# Interface mutations in a minibinder designed against ribosomal protein eL31

The target is eL31, a protein of the large ribosomal subunit of Picrophilus torridus. The modelled binding site spans exposed strands and neighboring helices and includes several arginines and lysines.

Target sequence: MADEENTTEILLSVSLRKARFSSKSRRADTSIKMLKDAVARYTKSDRDRIWVDNKVNELIWSRGRRKVPTRVNIKVIKLEDGTSEIILP

The binder is a 92-residue miniprotein that faces this site mainly with its first and third helices.

Starting binder sequence: GDMTFEEFQRRLMDFLNGDVLLLVELENLAEEDPENAAVLQRIIAVLKARIIAGLEELKQLLRQLVQQGKVSADRADPYMNQIELEIEEARQ

Here is the predicted structure of the unmutated complex.
Amino acid sequence: MADEENTTEILLSVSLRKARFSSKSRRADTSIKMLKDAVARYTKSDRDRIWVDNKVNELIWSRGRRKVPTRVNIKVIKLEDGTSEIILP
Amino acid sequence: GDMTFEEFQRRLMDFLNGDVLLLVELENLAEEDPENAAVLQRIIAVLKARIIAGLEELKQLLRQLVQQGKVSADRADPYMNQIELEIEEARQ
């Protein structure tokens, strides 16, 4: 019964697969949008209240605009004010 | 044996980073290699069926963990949502 205390941290593996449908020059931007959309759906939260930490953004851009990772492992931290942050695990 | 929620999290993560990642890589390869596309599509179909079956098993394991009180429904909910969306994706 101790599991309920950790509802503020969520470990996810998120597919960025559909970023391949956008132009290669926009795949990193599309991937950030997809990441926020996926987290909003998984956690049933407002996409506008989700913030992506700079280190996650750097990871997604790290291979240049054309070689976006197919899946990314992230942690979602739910804050008391109703915002959420996406960070590296 | 008695599976923990932390072991479930690891199994789901490994599955998504393994078989589900492989599916996307094979689909990309089939698009890039029309000479072998027919055989790659057969492999892709088998992998999709395996992915759906594996995700359904993980879904049942998560339901069992909730029923056993090993994880709350609220904590399980994002993982349940992820599994259901991944099954939907694999069926396309």

All structures and binding outcomes here are computer predictions, not measurements. Every mutation is in the binder, and each mutant is compared with the baseline, meaning the best design up to that point.

## 1. E27Q and L85F

Together, E27Q and L85F increase predicted affinity, and this mutant becomes the baseline. In helix 1, glutamine gives up the glutamate's salt bridge to target R17 but still lies against that arginine. In helix 3, phenylalanine meets target R41 and Y42, as leucine does. An aromatic ring may suit their flat guanidinium and phenol groups, but neither mutation can be credited separately.

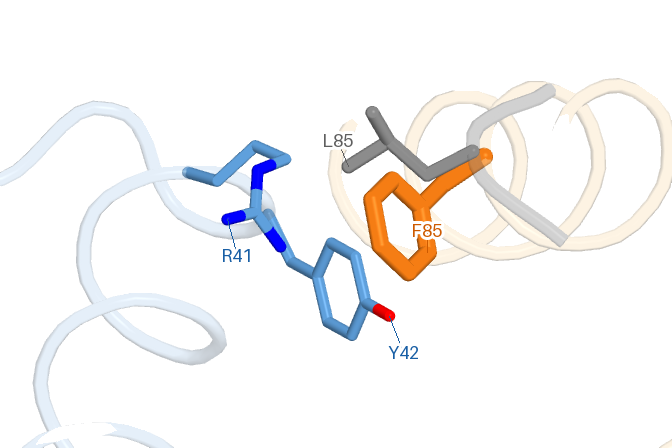
L85F beside target R41 and Y42, with the old side chain in gray, the new one in orange and target residues in blue. Dashes in these pictures mark polar contacts in a single prediction; the text follows the consensus of the predictions, so the two can differ.

## 2. L21G

L21G comes out ahead in the prediction and is carried forward. The helix 1 leucine rests against target T70 and R71, whereas glycine only grazes R71. Hydrogen bonds appear elsewhere, including from the binder's L16 backbone to target R71 and from binder Q27 to target R17. Glycine usually costs helix stability, but removing bulk here may let neighboring residues settle against the target.

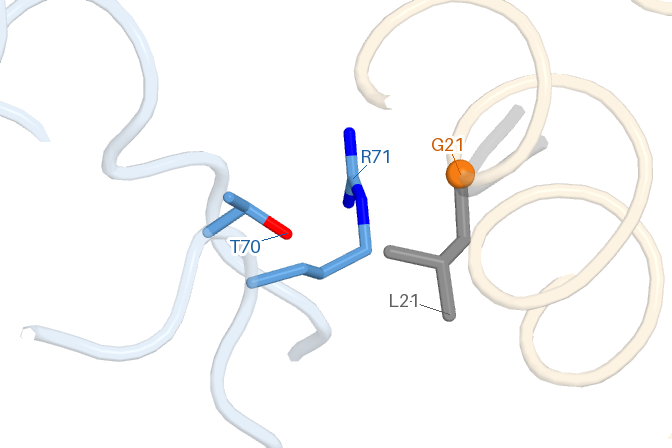
L21G with target T70 and R71.

## 3. R75Q

R75Q leaves predicted affinity about the same and is not retained. The helix 3 arginine hydrogen-bonds to the backbone of target E4 and N6 and lies against E5 and N6. Glutamine makes no lasting contact, which suggests that these interactions near the target's N-terminus contribute little.

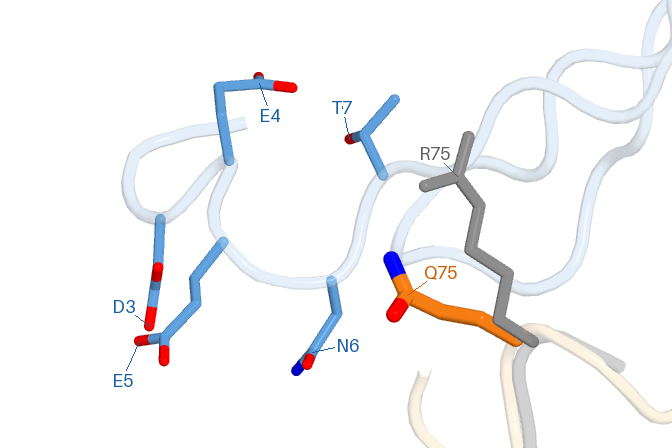
R75Q with the target segment from D3 to T7.

## 4. M13T

The predicted effect of M13T is negative, so the baseline stands. Methionine reaches from helix 1 across target strand residues L11, L12, S13 and N73, while threonine has only marginal contact with N73. The short, β-branched side chain probably cannot cover the surface that a long, flexible one does.

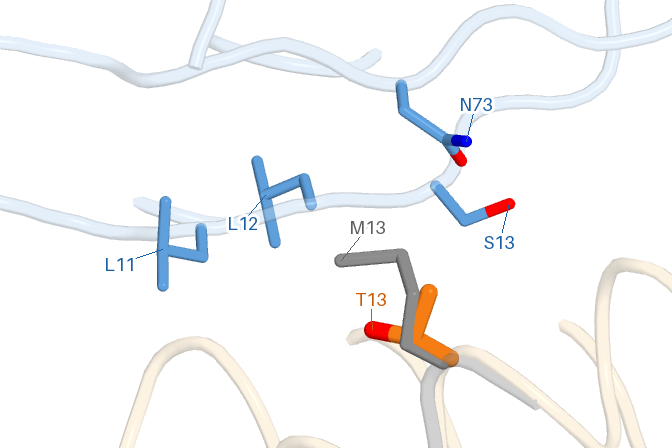
M13T with target L11, L12, S13 and N73.

## 5. E32W

E32W is neither favored nor disfavored by the calculation, and the glutamate stays. Its salt bridge from helix 1 to target R20 is lost in the mutant, where tryptophan just brushes the arginine. This charge pair appears dispensable, and the large ring finds little to rest on.

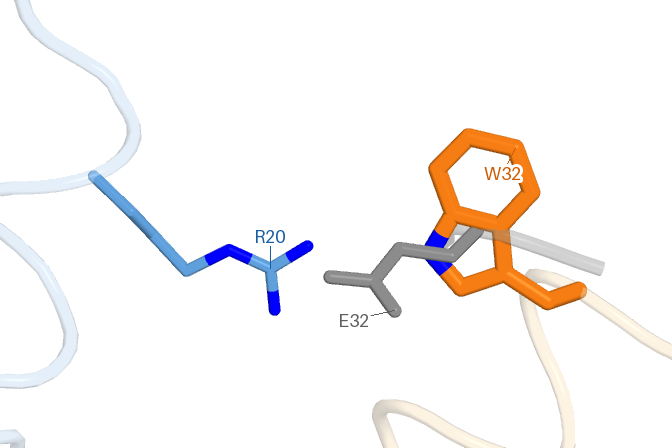
E32W next to target R20.

## 6. R75E

With R75E, predicted affinity decreases slightly, and the mutation is set aside. Glutamate touches target T7 but lacks the arginine's hydrogen bonds to the E4 and N6 backbone. Since glutamine loses those bonds without penalty, the likelier cause is a negative charge placed near the target's acidic D3, E4 and E5.

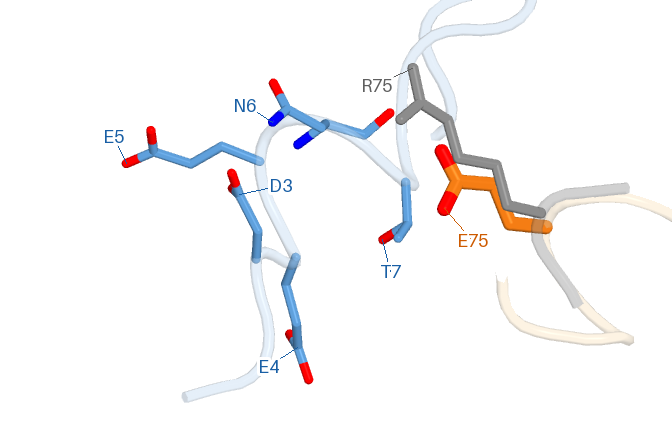
R75E with target D3, E4, E5, N6 and T7.

## 7. Q27L and S72Y

The mutant carrying Q27L and S72Y comes out level in the prediction and is not adopted. Leucine keeps contact with target R17 but cannot form the glutamine's hydrogen bond. In a binder loop, tyrosine loses the serine's hydrogen bonds to target E5 and finds no stable partner. These bonds may matter little, or new ones, such as binder N28 to target R17, may compensate.

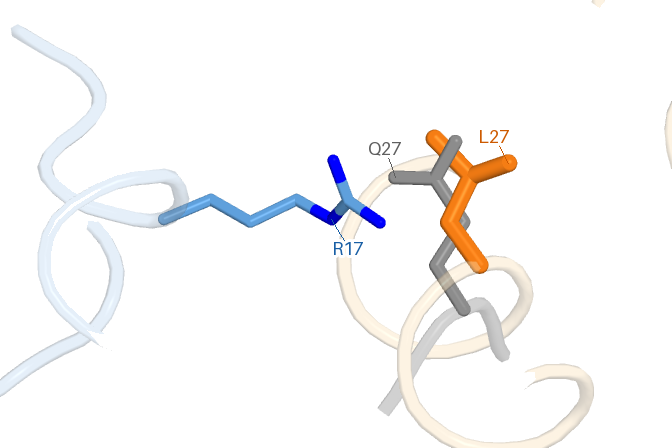
Q27L next to target R17.

## 8. Q82N

Q82N has a neutral predicted effect, leaving the baseline in place. Glutamine in helix 3 hydrogen-bonds to the backbone of target S13 and lies against Y42. The shorter asparagine keeps the contact with Y42 and hydrogen-bonds to that tyrosine instead, apparently an even exchange.

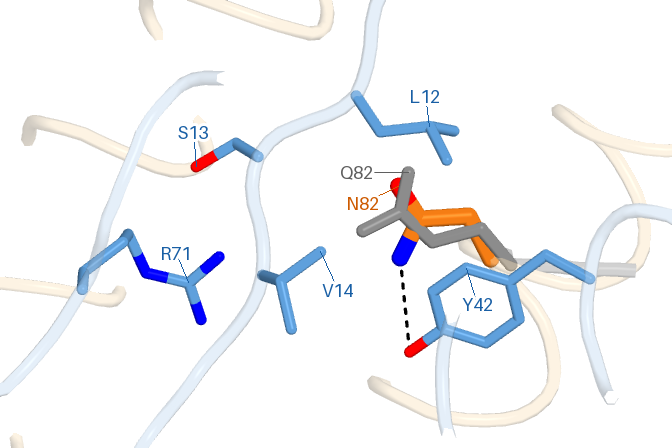
Q82N among target L12, S13, V14, Y42 and R71.

## 9. N28T

Predicted affinity is essentially unchanged by N28T, which is not kept. The helix 1 asparagine sits against target R20 and hydrogen-bonds to it, whereas threonine hardly reaches it. As at binder position 32, giving up an interaction with this arginine seems to cost little.

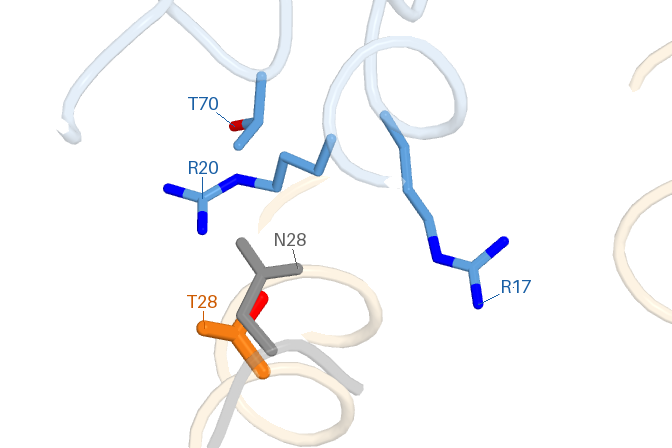
N28T with target R17, R20 and T70.

## 10. Q82I

Q82I is disfavored by the calculation, and glutamine remains. Isoleucine makes nonpolar contact with target L12 and Y42, but its side chain cannot replace the hydrogen bond to the S13 backbone. Given that asparagine is tolerated, the position seems to need a hydrogen-bonding group, although isoleucine's branched shape could also contribute.

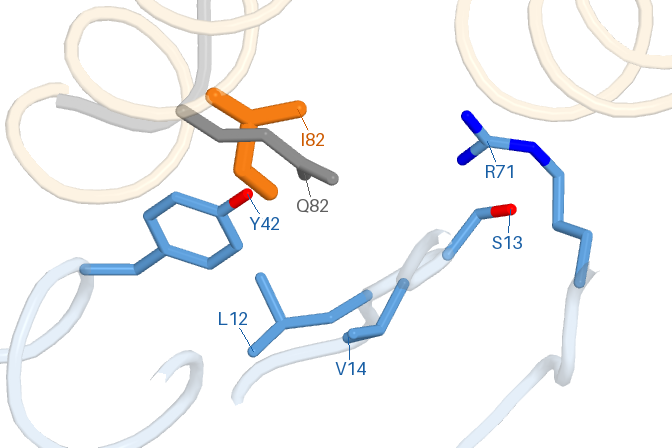
Q82I among target L12, S13, V14, Y42 and R71.

## 11. Q9I

Q9I makes no appreciable difference to the prediction and is not carried forward. Glutamine in helix 1 only skims target L11, and isoleucine sits more fully against it. The pairing is chemically reasonable, but the added hydrophobic contact may be too peripheral to matter.

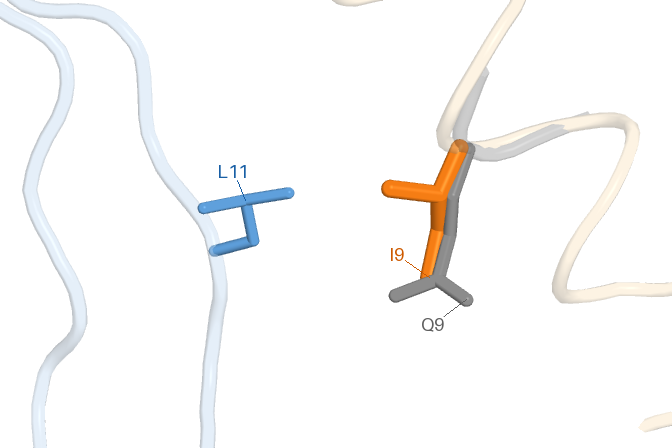
Q9I next to target L11.

## 12. N28W

The calculation places N28W about even with the baseline, which is retained. Where asparagine engages target R20, tryptophan spreads over R17, R20 and T70 and hydrogen-bonds to the R17 backbone. Binder Q27 meanwhile loses its hydrogen bond to target R17, possibly offsetting the gain. Position 28 thus accepts both a small and a large replacement without predicted benefit.

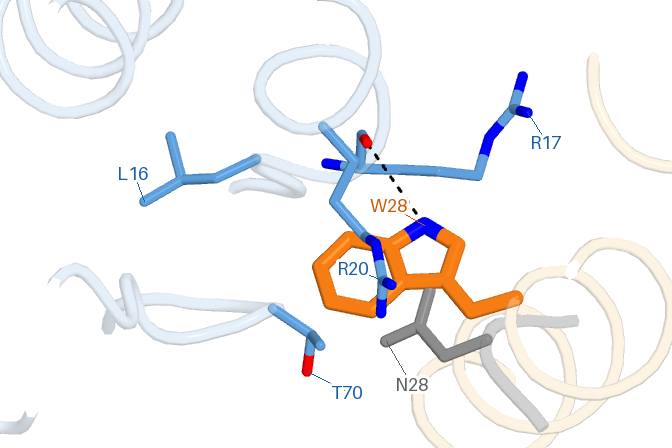
N28W with target L16, R17, R20 and T70.

## 13. N17R

N17R comes out behind in the prediction and is dropped. The helix 1 asparagine hydrogen-bonds to target S13 and N73. Arginine loses these bonds and makes only glancing contact with target R71. It is probably too long for the same geometry, and its positive charge may be unwelcome near another arginine.

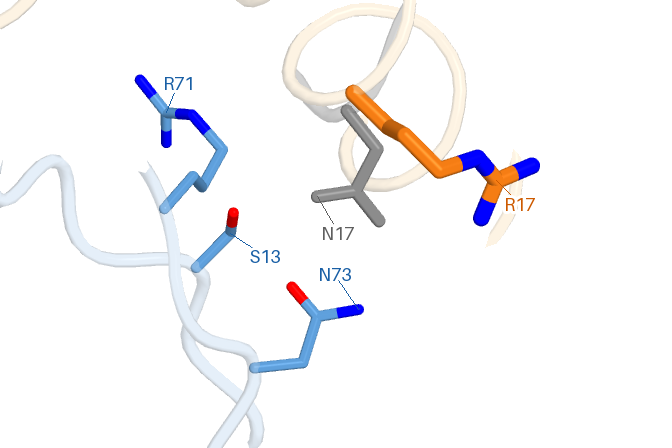
N17R with target S13, R71 and N73.

## 14. L16E

For L16E the predicted effect is negligible, so leucine stays. Glutamate preserves this helix 1 position's contact with target S13 and its backbone hydrogen bond to R71, and adds a salt bridge to R71. Losses elsewhere, including the contact of binder M13 with target S13, may cancel the value of the new charge pair.

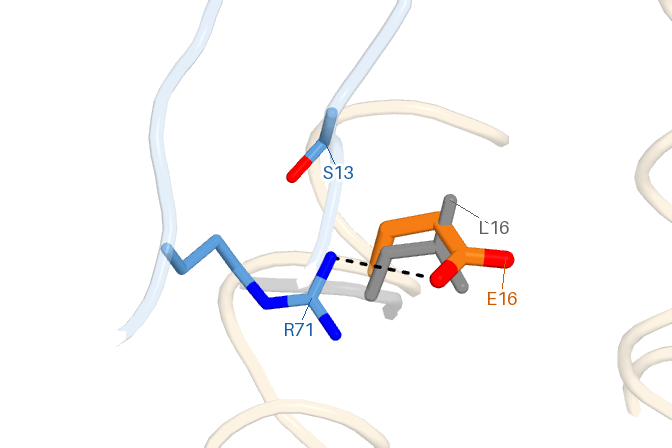
L16E with target S13 and R71.

## 15. N17L and R75T

Predicted affinity decreases sharply when N17L and R75T are combined, and neither is kept. Leucine lies against target R71 and N73 but cannot supply the asparagine's hydrogen bonds to S13 and N73. Threonine at position 75 loses the arginine's hold on the target's N-terminal segment. The earlier single mutants point to position 17 as the more sensitive site, but this pair does not separate the two effects.

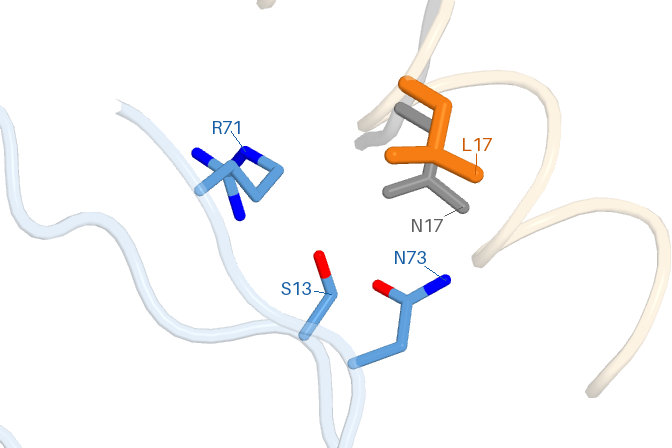
N17L with target S13, R71 and N73.

## 16. Y79L

Y79L has a negative predicted effect, and the baseline keeps its tyrosine. Both residues contact target I10 from helix 3, but only tyrosine hydrogen-bonds to the backbone of target L11. Its value probably lies in combining a broad ring with a hydroxyl that can reach the strand.

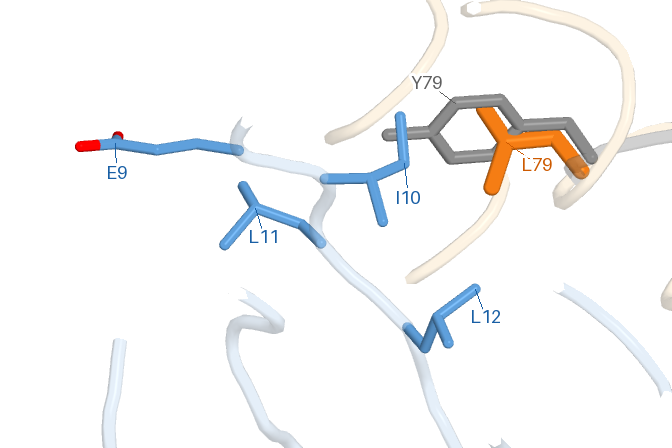
Y79L along target E9, I10, L11 and L12.

## 17. V24E

V24E is strongly favored by the calculation and enters the baseline. Valine in helix 1 touches target R17 and T70. Glutamate keeps those contacts while adding a hydrogen bond to target S15 and a salt bridge to R71. Nearby, binder N28 gains hydrogen bonds to target R17 and T70. The large gain plausibly comes from fitting a carboxylate into a polar, basic patch while preserving the position's existing contacts.

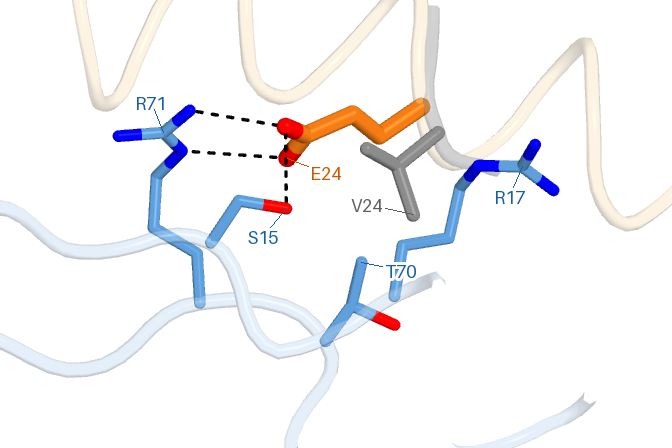
V24E with target S15, R17, T70 and R71.

## 18. D77E and Q82N

D77E with Q82N leaves predicted affinity about where it is, and the pair is not adopted. In helix 3, glutamate maintains the aspartate's salt bridge to target K44 and makes additional contact with that lysine. Asparagine at position 82 again trades a hydrogen bond to the target S13 backbone for one to Y42. Both mutations conserve their functional group, which may explain the tolerance.

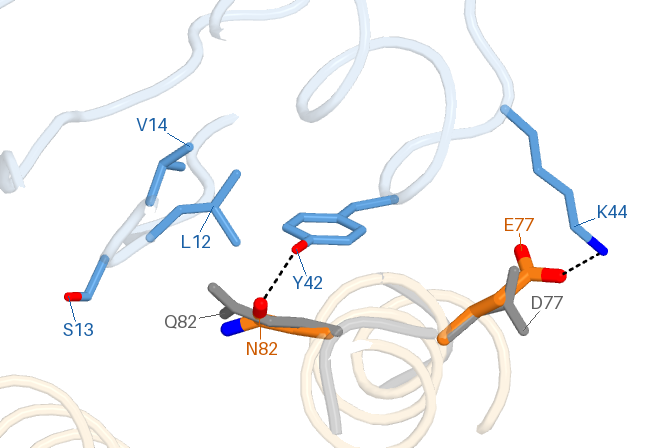
Q82N and D77E with target L12, S13, V14, Y42 and K44.

## The best design

Mutant 17 is the best overall, and comes out far ahead of the starting binder in the prediction. It carries L21G, V24E, E27Q and L85F, and its interface is modelled with confidence.

Final binder sequence: GDMTFEEFQRRLMDFLNGDVGLLEELQNLAEEDPENAAVLQRIIAVLKARIIAGLEELKQLLRQLVQQGKVSADRADPYMNQIEFEIEEARQ

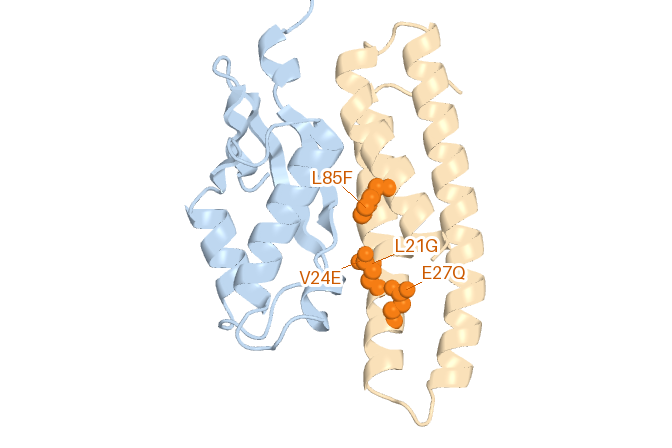
The final complex, with the target in pale blue, the binder in pale orange and side chains that differ from the start as orange spheres.

## What the predictions favor against eL31

Along the target's strands, the predictions favor close contact combined with well-placed hydrogen bonds. On the binder, this means a long, nonpolar methionine at 13 over target L11 to S13, an asparagine at 17 linking target S13 and N73, and a tyrosine at 79 reaching the target L11 backbone. Position 82 does equally well with either amide, glutamine or asparagine.

Around target S15, R17, T70 and R71, the calculation prefers glutamate to valine at binder position 24 and glycine to leucine at 21. Placement seems to matter as much as charge, because a salt bridge to target R71 from position 16 brings no net gain. Binder Q27 and F85 are favored as a pair, with their separate contributions unknown. Binder positions 9, 28 and 32 tolerate the replacements tested, and added contact at 9 or 28 does not raise predicted affinity.

The changes to avoid, according to the predictions, are those that weaken the hold on the strands: a short threonine at 13, arginine at 17, and aliphatic side chains in place of the hydrogen-bonding ones at 79, 82 and probably 17. A negative charge at 75, near the target's acidic N-terminus, is a milder liability.